# Fitting a nanobody to a helical site on a DUF488 domain-containing protein

The site on this DUF488 domain-containing protein posed a problem of mixed chemistry. Its helices and neighbouring loops set glutamate, lysine and arginine beside alanine and valine. A binder had to cover nonpolar surface without stripping water from charged groups and leaving them unpaired.

Target sequence: MIGIGYEGLSGDQLVASLKAEGIEVLVDVRLTPLSRKPGLSKRALSAALTAAGIRYVHDRRLGNPKENRSAYADAASEDGVAARARYRELISGGEGADAVRELAALAEEHAVAVLCFEADQTHCHREQVIAAVKEVVTSVLV

Starting nanobody: QVQLQESGGGLVQAGGSLRLSCAASGNTPSTNVLGWYRQAPGKEREFVAAIMSFSDTVYADSVKGRFTISRDNAKNTVYLQMNSLKPEDTAVYYCASIRKDYWGQGTQVTVSS

Modelled complex:
Amino acid sequence: MIGIGYEGLSGDQLVASLKAEGIEVLVDVRLTPLSRKPGLSKRALSAALTAAGIRYVHDRRLGNPKENRSAYADAASEDGVAARARYRELISGGEGADAVRELAALAEEHAVAVLCFEADQTHCHREQVIAAVKEVVTSVLV
Amino acid sequence: QVQLQESGGGLVQAGGSLRLSCAASGNTPSTNVLGWYRQAPGKEREFVAAIMSFSDTVYADSVKGRFTISRDNAKNTVYLQMNSLKPEDTAVYYCASIRKDYWGQGTQVTVSS
């Protein structure tokens, strides 16, 4: 399972990258999948992916609340650390934890990519989504 | 239903190597996404290594640089190459699905000093 950001890409370039990687399913983890870029809103992206044979899934349960996003720009700041801790807690329980387990199940059967905006994965919550799925892998539940 | 069968365990001297195999049979997915886990006597089962759909790999810190996980999808088999073995690696080694829905029966690895 890989992460991909559409910052600096057109919709066509994003689809071409996903095809080149052999992606079968794109999981959109934007809380609100809107974009002023042509081809990158939920509806337009879904249509382009379907035409390319790639399944599109939007999972709002893995979204980062708007008020929690700006602090991601500086991972080393106190606010950046706190924002990441808040998101980690959000996906560790309830619907977020269910979404992580479902994403892990999907990744067992398919080549999956996780989408958000930022090209730099360290500036986006998708890094923590990927890490949470890896914790499902490394967990030993008896 | 999927069945997992481990093989390749045995007795080896410290510094030696073994290759474990996990053969999947039954109604398997096209890409085998499996992990290796181990349990030493008197200890809890622990994660060793896993291979994901993109040949993306995850290793426990204790085995990084010594163990290599790989996959042959044509044979429905995942391998664990274990190099530079230590007495601390002595355990029963299990393969399992990453959600732990199904487990193999295990293969014994014993590393003598």
């Amino acid at each position: 399972m890989i992460g991909i950001g559409y910052e600096g890409l057109s919709g066509d370039q994003l689809v071409a990258s996903l095809k080149a990687e052999g992606i079968e399913v794109l999981v959109d983890v934007r809380l609100t999948p809107l974009s002023r870029k042509p081809g990158l809103s939920k509806r337009a992206l879904s249509a382009a992916l379907t035409a390319a044979g790639i399944r599109y899934v939007h999972d709002r349960r893995l979204g980062n609340p708007k008020e929690n996003r700006s602090a991601y720009a500086d991972a080393a700041s106190e606010d950046g650390v706190a924002a990441r801790a808040r998101y980690r807690e959000l996906i560790s329980g309830g619907e977020g934890a269910d979404a992580v387990r479902e994403l892990a199940a999907l990744a067992e059967e398919h080549a999956v990519a996780v989408l958000c905006f930022e090209a730099d994965q360290t500036h986006c919550h998708r890094e923590q989504v990927i890490a949470a799925v890896k914790e499902v892998v490394t967990s030993v539940l008896v | 239903q999927v069945q997992l069968q481990e093989s390749g365990g045995g007795l080896v001297q410290a510094g030696g190597s073994l290759r474990l195999s996990c053969a999947a049979s039954g109604n398997t997915p096209s890409t085998n996404v499996l992990g290796w886990y181990r349990q030493a006597p008197g200890k809890e089962r622990e994660f060793v290594a896993a291979i994901m759909s993109f040949s993306d790999t995850v290793y426990a810190d204790s085995v990084k640089g010594r163990f290599t996980i790989s996959r042959d999808n044509a044979k429905n088999t995942v391998y664990l190459q274990m190099n530079s073995l230590k007495p601390e690696d002595t355990a029963v080694y299990y393969c399992a699905s990453i959600r732990k829905d199904y487990w193999g029966q295990g293969t014994q690895v014993t590393v003598s000093s």

All structures and binding changes described here were computed, not measured. Residues were numbered sequentially along each chain rather than by an antibody scheme. Each step introduced substitutions into the best binder so far, called the parent.

## 1. S53H+I98Q+R99N

In CDR2, S53 hydrogen-bonded to the backbone of target H110. In CDR3, I98 and R99 both bonded through their backbones to target E108. I98 also lay against target V137, while R99 touched target A105 and formed a salt bridge with E108.

The binder with these substitutions was predicted to bind far less avidly than the parent. It could not be placed reliably, so its contacts were unknown. Losing nonpolar surface at adjacent CDR3 positions may have contributed.

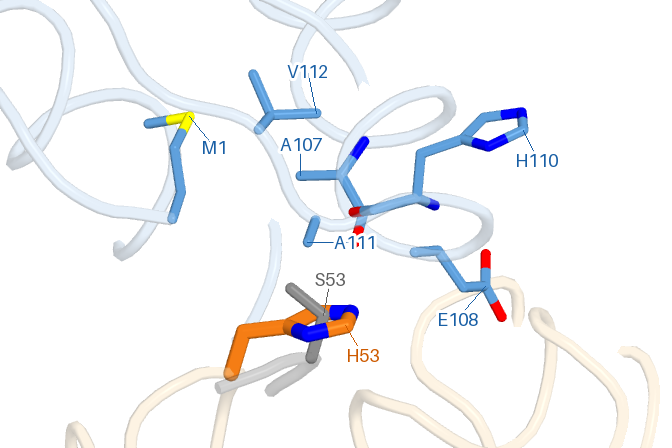
S53H near target M1, H110 and A111, with the old side chain gray, the new one orange and target residues blue. Each close-up shows one of several predicted models, with close polar atoms joined by dashes; the text counts only contacts that most of the models share.

## 2. P29Y+A50L+D56L

P29 in CDR1 only grazed target E108. In CDR2, A50 brushed target V137, and D56 brushed target M1 and K134.

This combination worsened predicted binding greatly and left the binding geometry uncertain. All the replacements were bulkier, so crowding was a possible cause: light contact need not mean spare room.

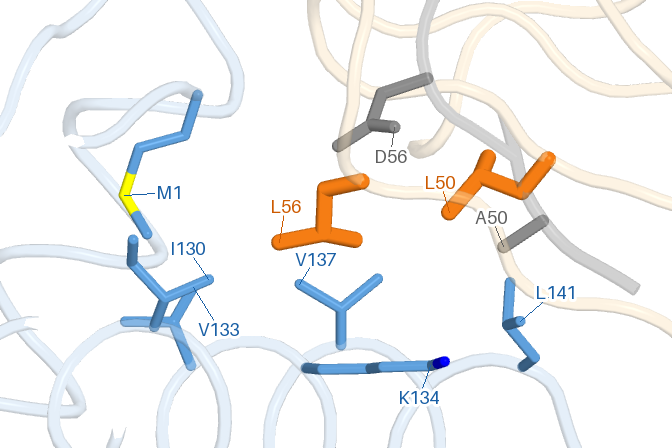
D56L+A50L near target M1, K134 and V137.

## 3. F54S+D56E+S97L+R99K

The ring of F54 in CDR2 rested on target E21, I23 and A111, and R99 paired with target E108. D56 lightly touched target M1 and K134, as S97 in CDR3 did E108.

Owing to these substitutions, the modelled complex weakened sharply, and no dependable arrangement emerged. D56E and R99K preserved charge, which made the lost ring and the larger residue at 97 plausible suspects, though neither was tested alone.

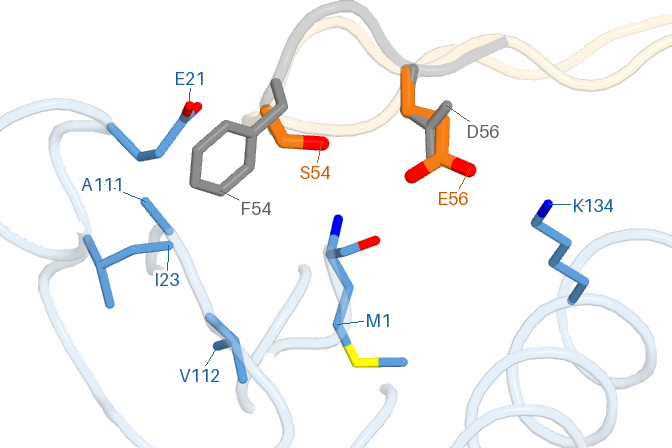
F54S+D56E laid onto the parent's pose, near target E21, I23, A111 and K134.

## 4. P29V+S53D

P29 sat at the fringe of target E108, and S53 bonded to the backbone of target H110.

With the binder carrying this pair, its affinity was expected to fall. Its position on the target was unresolved. Unlike serine, charged aspartate cannot donate a side-chain hydrogen bond, and it may have been repelled by backbone carbonyls. Removing proline may also have loosened CDR1.

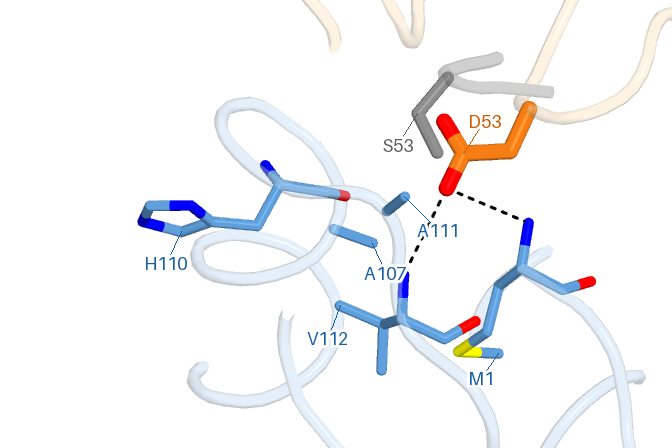
S53D near target M1, A107 and H110.

## 5. T31V+V33A+S53N+D56E

In CDR1, T31 skimmed target E108 and V33 pressed against it. S53 held the backbone of target H110, and D56 just reached target M1 and K134.

With these substitutions, the computed complex seemed about as tightly bound, and the parent was kept. N53 bonded to the backbones of target M1, A107 and H110, E56 to that of M1, and binder N32 to that of target E109. A33 still met E108, but V31 had no lasting contact and R99 lost its salt bridge. Gains and losses may have cancelled, especially since new hydrogen bonds often just replace bonds to water.

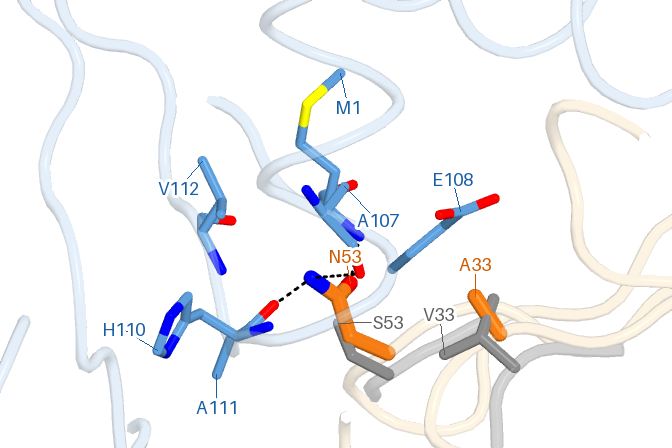
S53N+V33A near target M1, A107, E108 and H110.

## 6. A50G+F54D+D56Q+S97L

F54 covered target E21, I23 and A111. The other contacts were marginal: A50 with target V137, D56 with target M1 and K134, and S97 with target E108.

Following these substitutions, the binder was predicted to bind much less tightly and had no well-defined placement. Aspartate at 54 would have put a negative charge beside target E21 and nonpolar I23, a likely mismatch, although S97L was also shared with step 3.

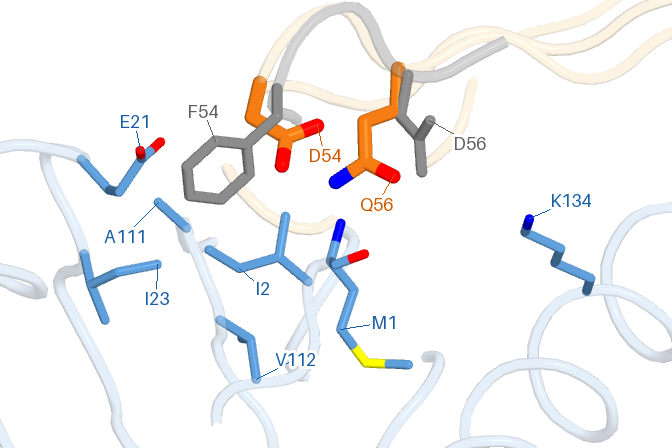
F54D+D56Q laid onto the parent's pose, near target M1, E21, I23 and K134.

## 7. V58T+R99S

V58 in CDR2 leaned on target K134, while R99 lay along target A105 and paired with target E108.

This variant was expected to bind less avidly than the parent. Its contacts could not be assigned. Both substitutions traded hydrocarbon surface for a hydroxyl group, which may have weakened packing against the helices.

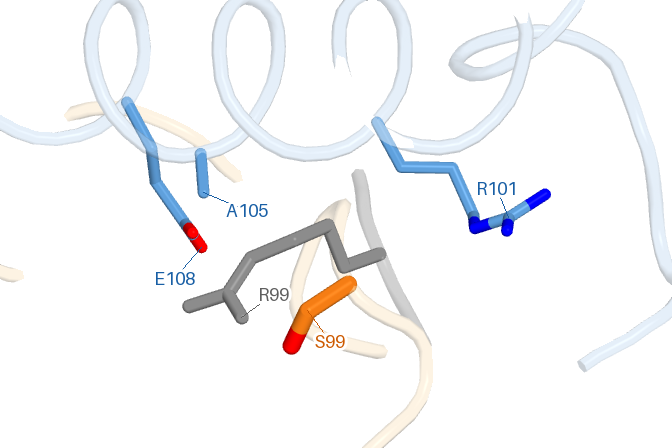
R99S near target R101, A105 and E108.

## 8. S53G+R99V+K100H

S53 bonded to the backbone of target H110, and R99 made its salt bridge to target E108. K100 in CDR3 hydrogen-bonded to the backbones of target V136, V137 and S139.

This set improved predicted binding, and the variant became the parent. The binder shifted on the target. G53 made no persistent contact, while V99 nestled against target A104, A105 and E108 and kept the backbone bond to E108. H100 touched A105 and hydrogen-bonded to target E108 and E109.

In CDR1, T31 and N32 gained bonds to the target backbone at E108 and A107, respectively. Binder M52 left target V137, and F54 left target E21 and I23. A better fit around E108 probably outweighed these losses and that of the salt bridge, but the credit belonged to the whole set.

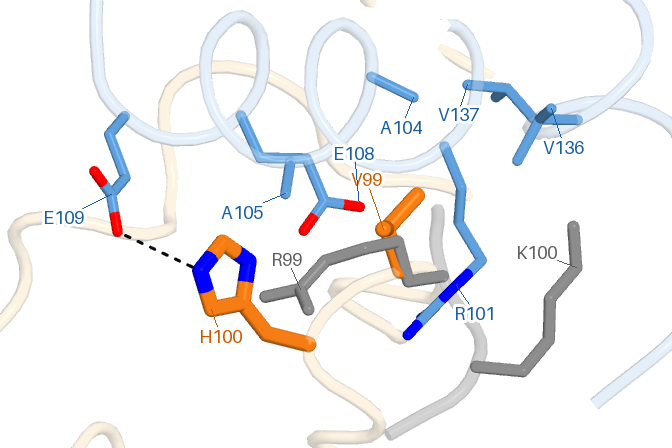
R99V+K100H near target A104, A105, E108 and E109.

## 9. P29E+S30D+D56N+V99P

In the new parent, P29 and S30 grazed target E108 and E109, and D56 formed a salt bridge with target K134. V99 covered target A104 and A105 and bonded through its backbone to E108.

Owing to these changes, the complex was predicted to weaken greatly. No trustworthy geometry was found, but several causes were plausible. Proline lacks a backbone NH to donate, asparagine cannot form a salt bridge, and the new CDR1 acids would have faced glutamates.

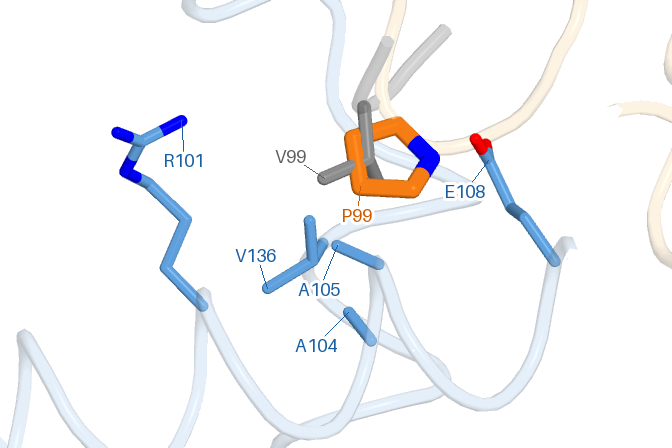
V99P laid onto the parent's pose, near target A104, A105 and E108.

## 10. P29L+V33T+S97D+D101S

V33 lay against target A107, E108 and V137, and S97 hydrogen-bonded to E108. P29 skimmed target E108 and E109, while binder D101 in CDR3 had no regular partner on the target.

Once the binder carried these substitutions, its predicted affinity fell steeply and its placement became uncertain. D97 may have repelled E108, and T33 may have brought a hydroxyl into a largely nonpolar contact.

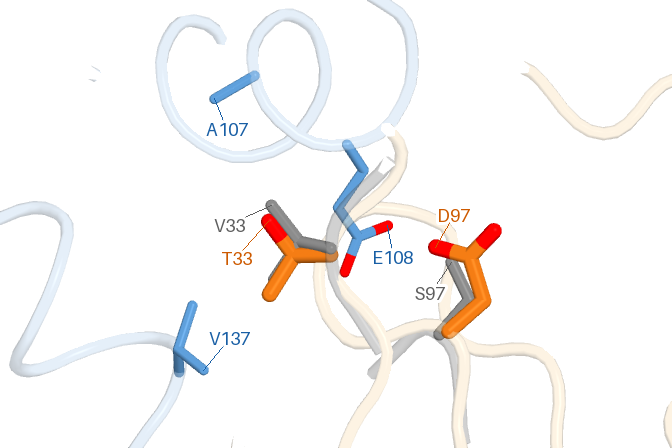
V33T+S97D laid onto the parent's pose, near target A107, E108 and V137.

## 11. V58N+V99T

V58 rested on target T138, and V99 on target A104, A105 and E108.

With this pair, the modelled complex seemed far more loosely bound, and its contacts were unresolved. Threonine is close to valine in shape, so polarity was a likelier problem than size at 99. As in step 7, however, position 58 became polar at the same time.

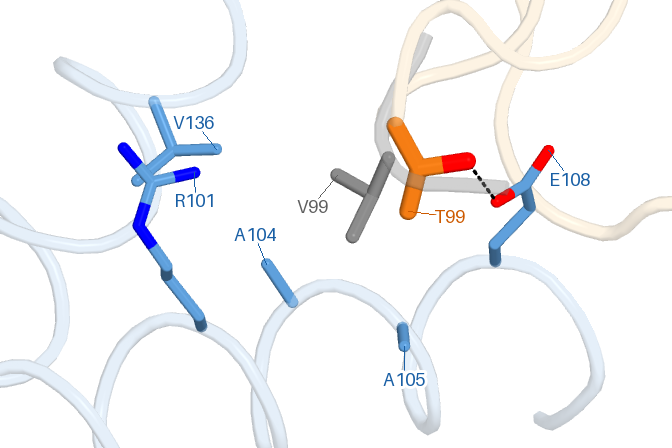
V99T near target A104, A105 and E108.

## 12. S30D+I98R+V99L

S30 brushed target E108 and E109. The backbones of I98 and V99 bonded to E108, and V99 also fitted against target A104 and A105.

Following these substitutions, the binder was expected to bind much less tightly. It could not be positioned with confidence. Longer side chains may have pushed the CDR3 backbone away from E108, and D30 again added negative charge near the glutamates.

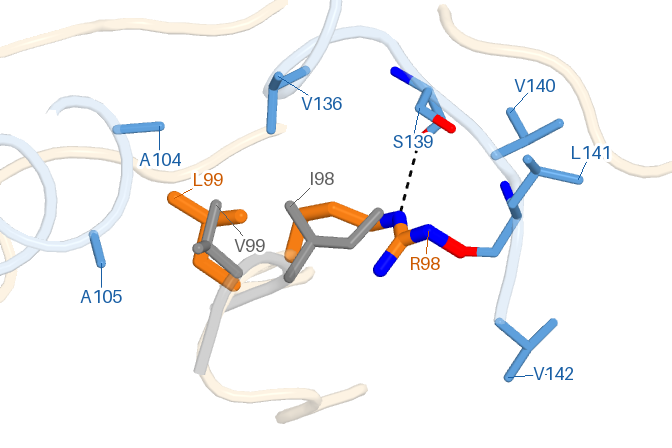
I98R+V99L near target A104, A105, V136 and V140.

## 13. D56E+I98V

D56 formed a salt bridge with target K134, and I98 bonded through its backbone to target E108.

The binder with this pair was predicted to bind more avidly than the parent, and replaced it. E56 kept the salt bridge, while V98 kept the backbone bond and added contact with target V140. Binder M52 gained a backbone-to-backbone bond with target M1 and returned to target V137, which V33 released. Adjusting length while preserving chemistry probably let the loops settle better, though the individual contributions were not separated.

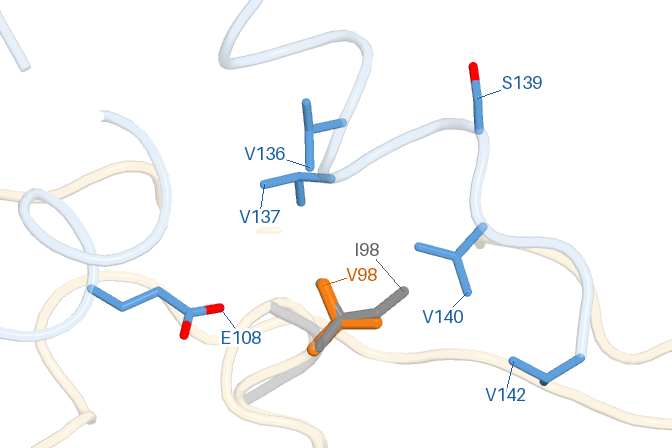
I98V near target E108, V137 and V140.

## 14. F54S+V58T+V98L

F54 now lay on target I23 and A111, and V58 on target T138. V98 touched target V140 and bonded to target E108.

These substitutions greatly worsened computed binding and left no reliable picture of the interface. Lost nonpolar contact in CDR2 could have been responsible, as could a poor fit of leucine, which branches farther from the backbone than valine or isoleucine.

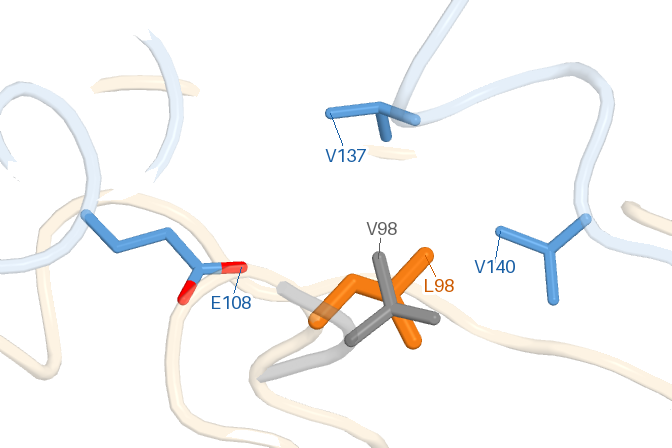
V98L laid onto the parent's pose, near target E108, V137 and V140.

## 15. T28G+N32Y+V33A+F54T

T28 in CDR1 had no consistent contact, whereas N32 hydrogen-bonded to the backbones of target A107, E108 and H110. V33 touched A107 and E108, and F54 covered target I23 and A111.

Owing to this set, the predicted complex weakened. G28 remained out of contact, and Y32 merely grazed E108. A33 touched E108 and bonded to its backbone, while T54 met target M1, I2 and A111 and bonded to the M1 backbone. Other contacts rearranged, with binder M52 losing its bond to M1 and E56 gaining one. The new interactions apparently did not repay the losses, notably the N32 network.

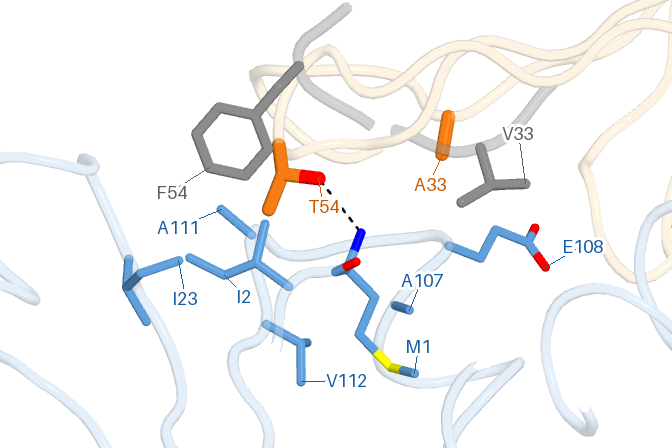
F54T+V33A near target M1, I2, E108 and A111.

## 16. S30A+M52F+V58I+S97A

S30 skimmed target E108 and E109, and S97 hydrogen-bonded to E108. M52 lay against target K134 and V137 and shared a backbone bond with target M1. V58 touched target T138.

With the binder carrying these substitutions, its affinity was predicted to rise, and they were kept. I58 spanned K134 and T138, and binder E56 gained a bond to the M1 backbone. A30 stayed peripheral, A97 only brushed E108, and F52 made just faint contact with M1, K134 and V137. The reach of isoleucine may have helped, but the contacts did not fully explain the gain.

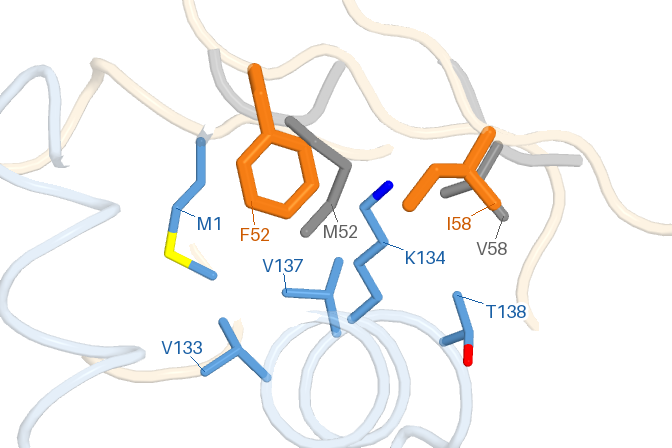
M52F+V58I near target M1, K134, V137 and T138.

## The resulting design

The best design came from step 16 and was predicted to bind far better than the start, with a confidently modelled interface. It carried S30A+M52F+S53G+D56E+V58I+S97A+I98V+R99V+K100H, accumulated in steps 8, 13 and 16.

Final sequence: QVQLQESGGGLVQAGGSLRLSCAASGNTPATNVLGWYRQAPGKEREFVAAIFGFSETIYADSVKGRFTISRDNAKNTVYLQMNSLKPEDTAVYYCAAVVHDYWGQGTQVTVSS

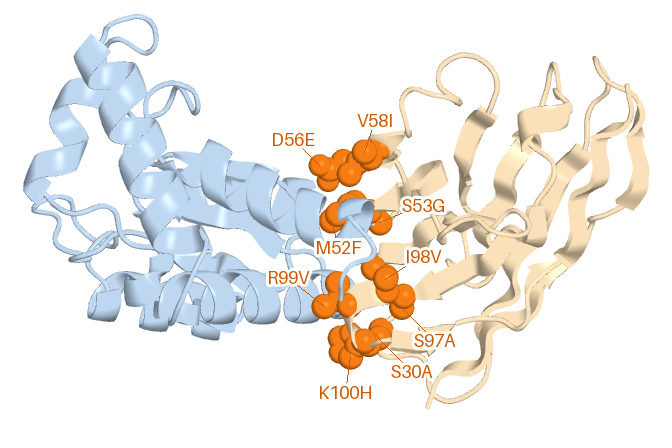
The whole final complex, with the target pale blue, the binder pale orange and side chains that differ from the start as orange spheres.

## What this target wants from a binder

The predictions favored a binder organized around target E108, which was held by the backbones of binder T31, N32, V98, V99 and H100. Asparagine at 32 also reached the backbone of target A107 and H110, and histidine at 100 hydrogen-bonded to target E108 and E109.

Around that polar centre, they favored compact nonpolar side chains: valine at 33 and 98 against target V137, valine at 99 over target A104 and A105, and isoleucine at 58 across target K134 and T138. Glutamate at 56 paired with K134. Framework residues Y37, F47 and W103 covered target V137, T138 and V140.

The predictions disfavored sets that put acids at binder 29, 30 or 97 near the target glutamates, polar residues at 54 or 58, leucine at 97, 98 or 99, proline at 99, or tyrosine at 32. Every set that replaced P29 also fared worse. Because substitutions always came in groups, these preferences remained inferences about individual positions.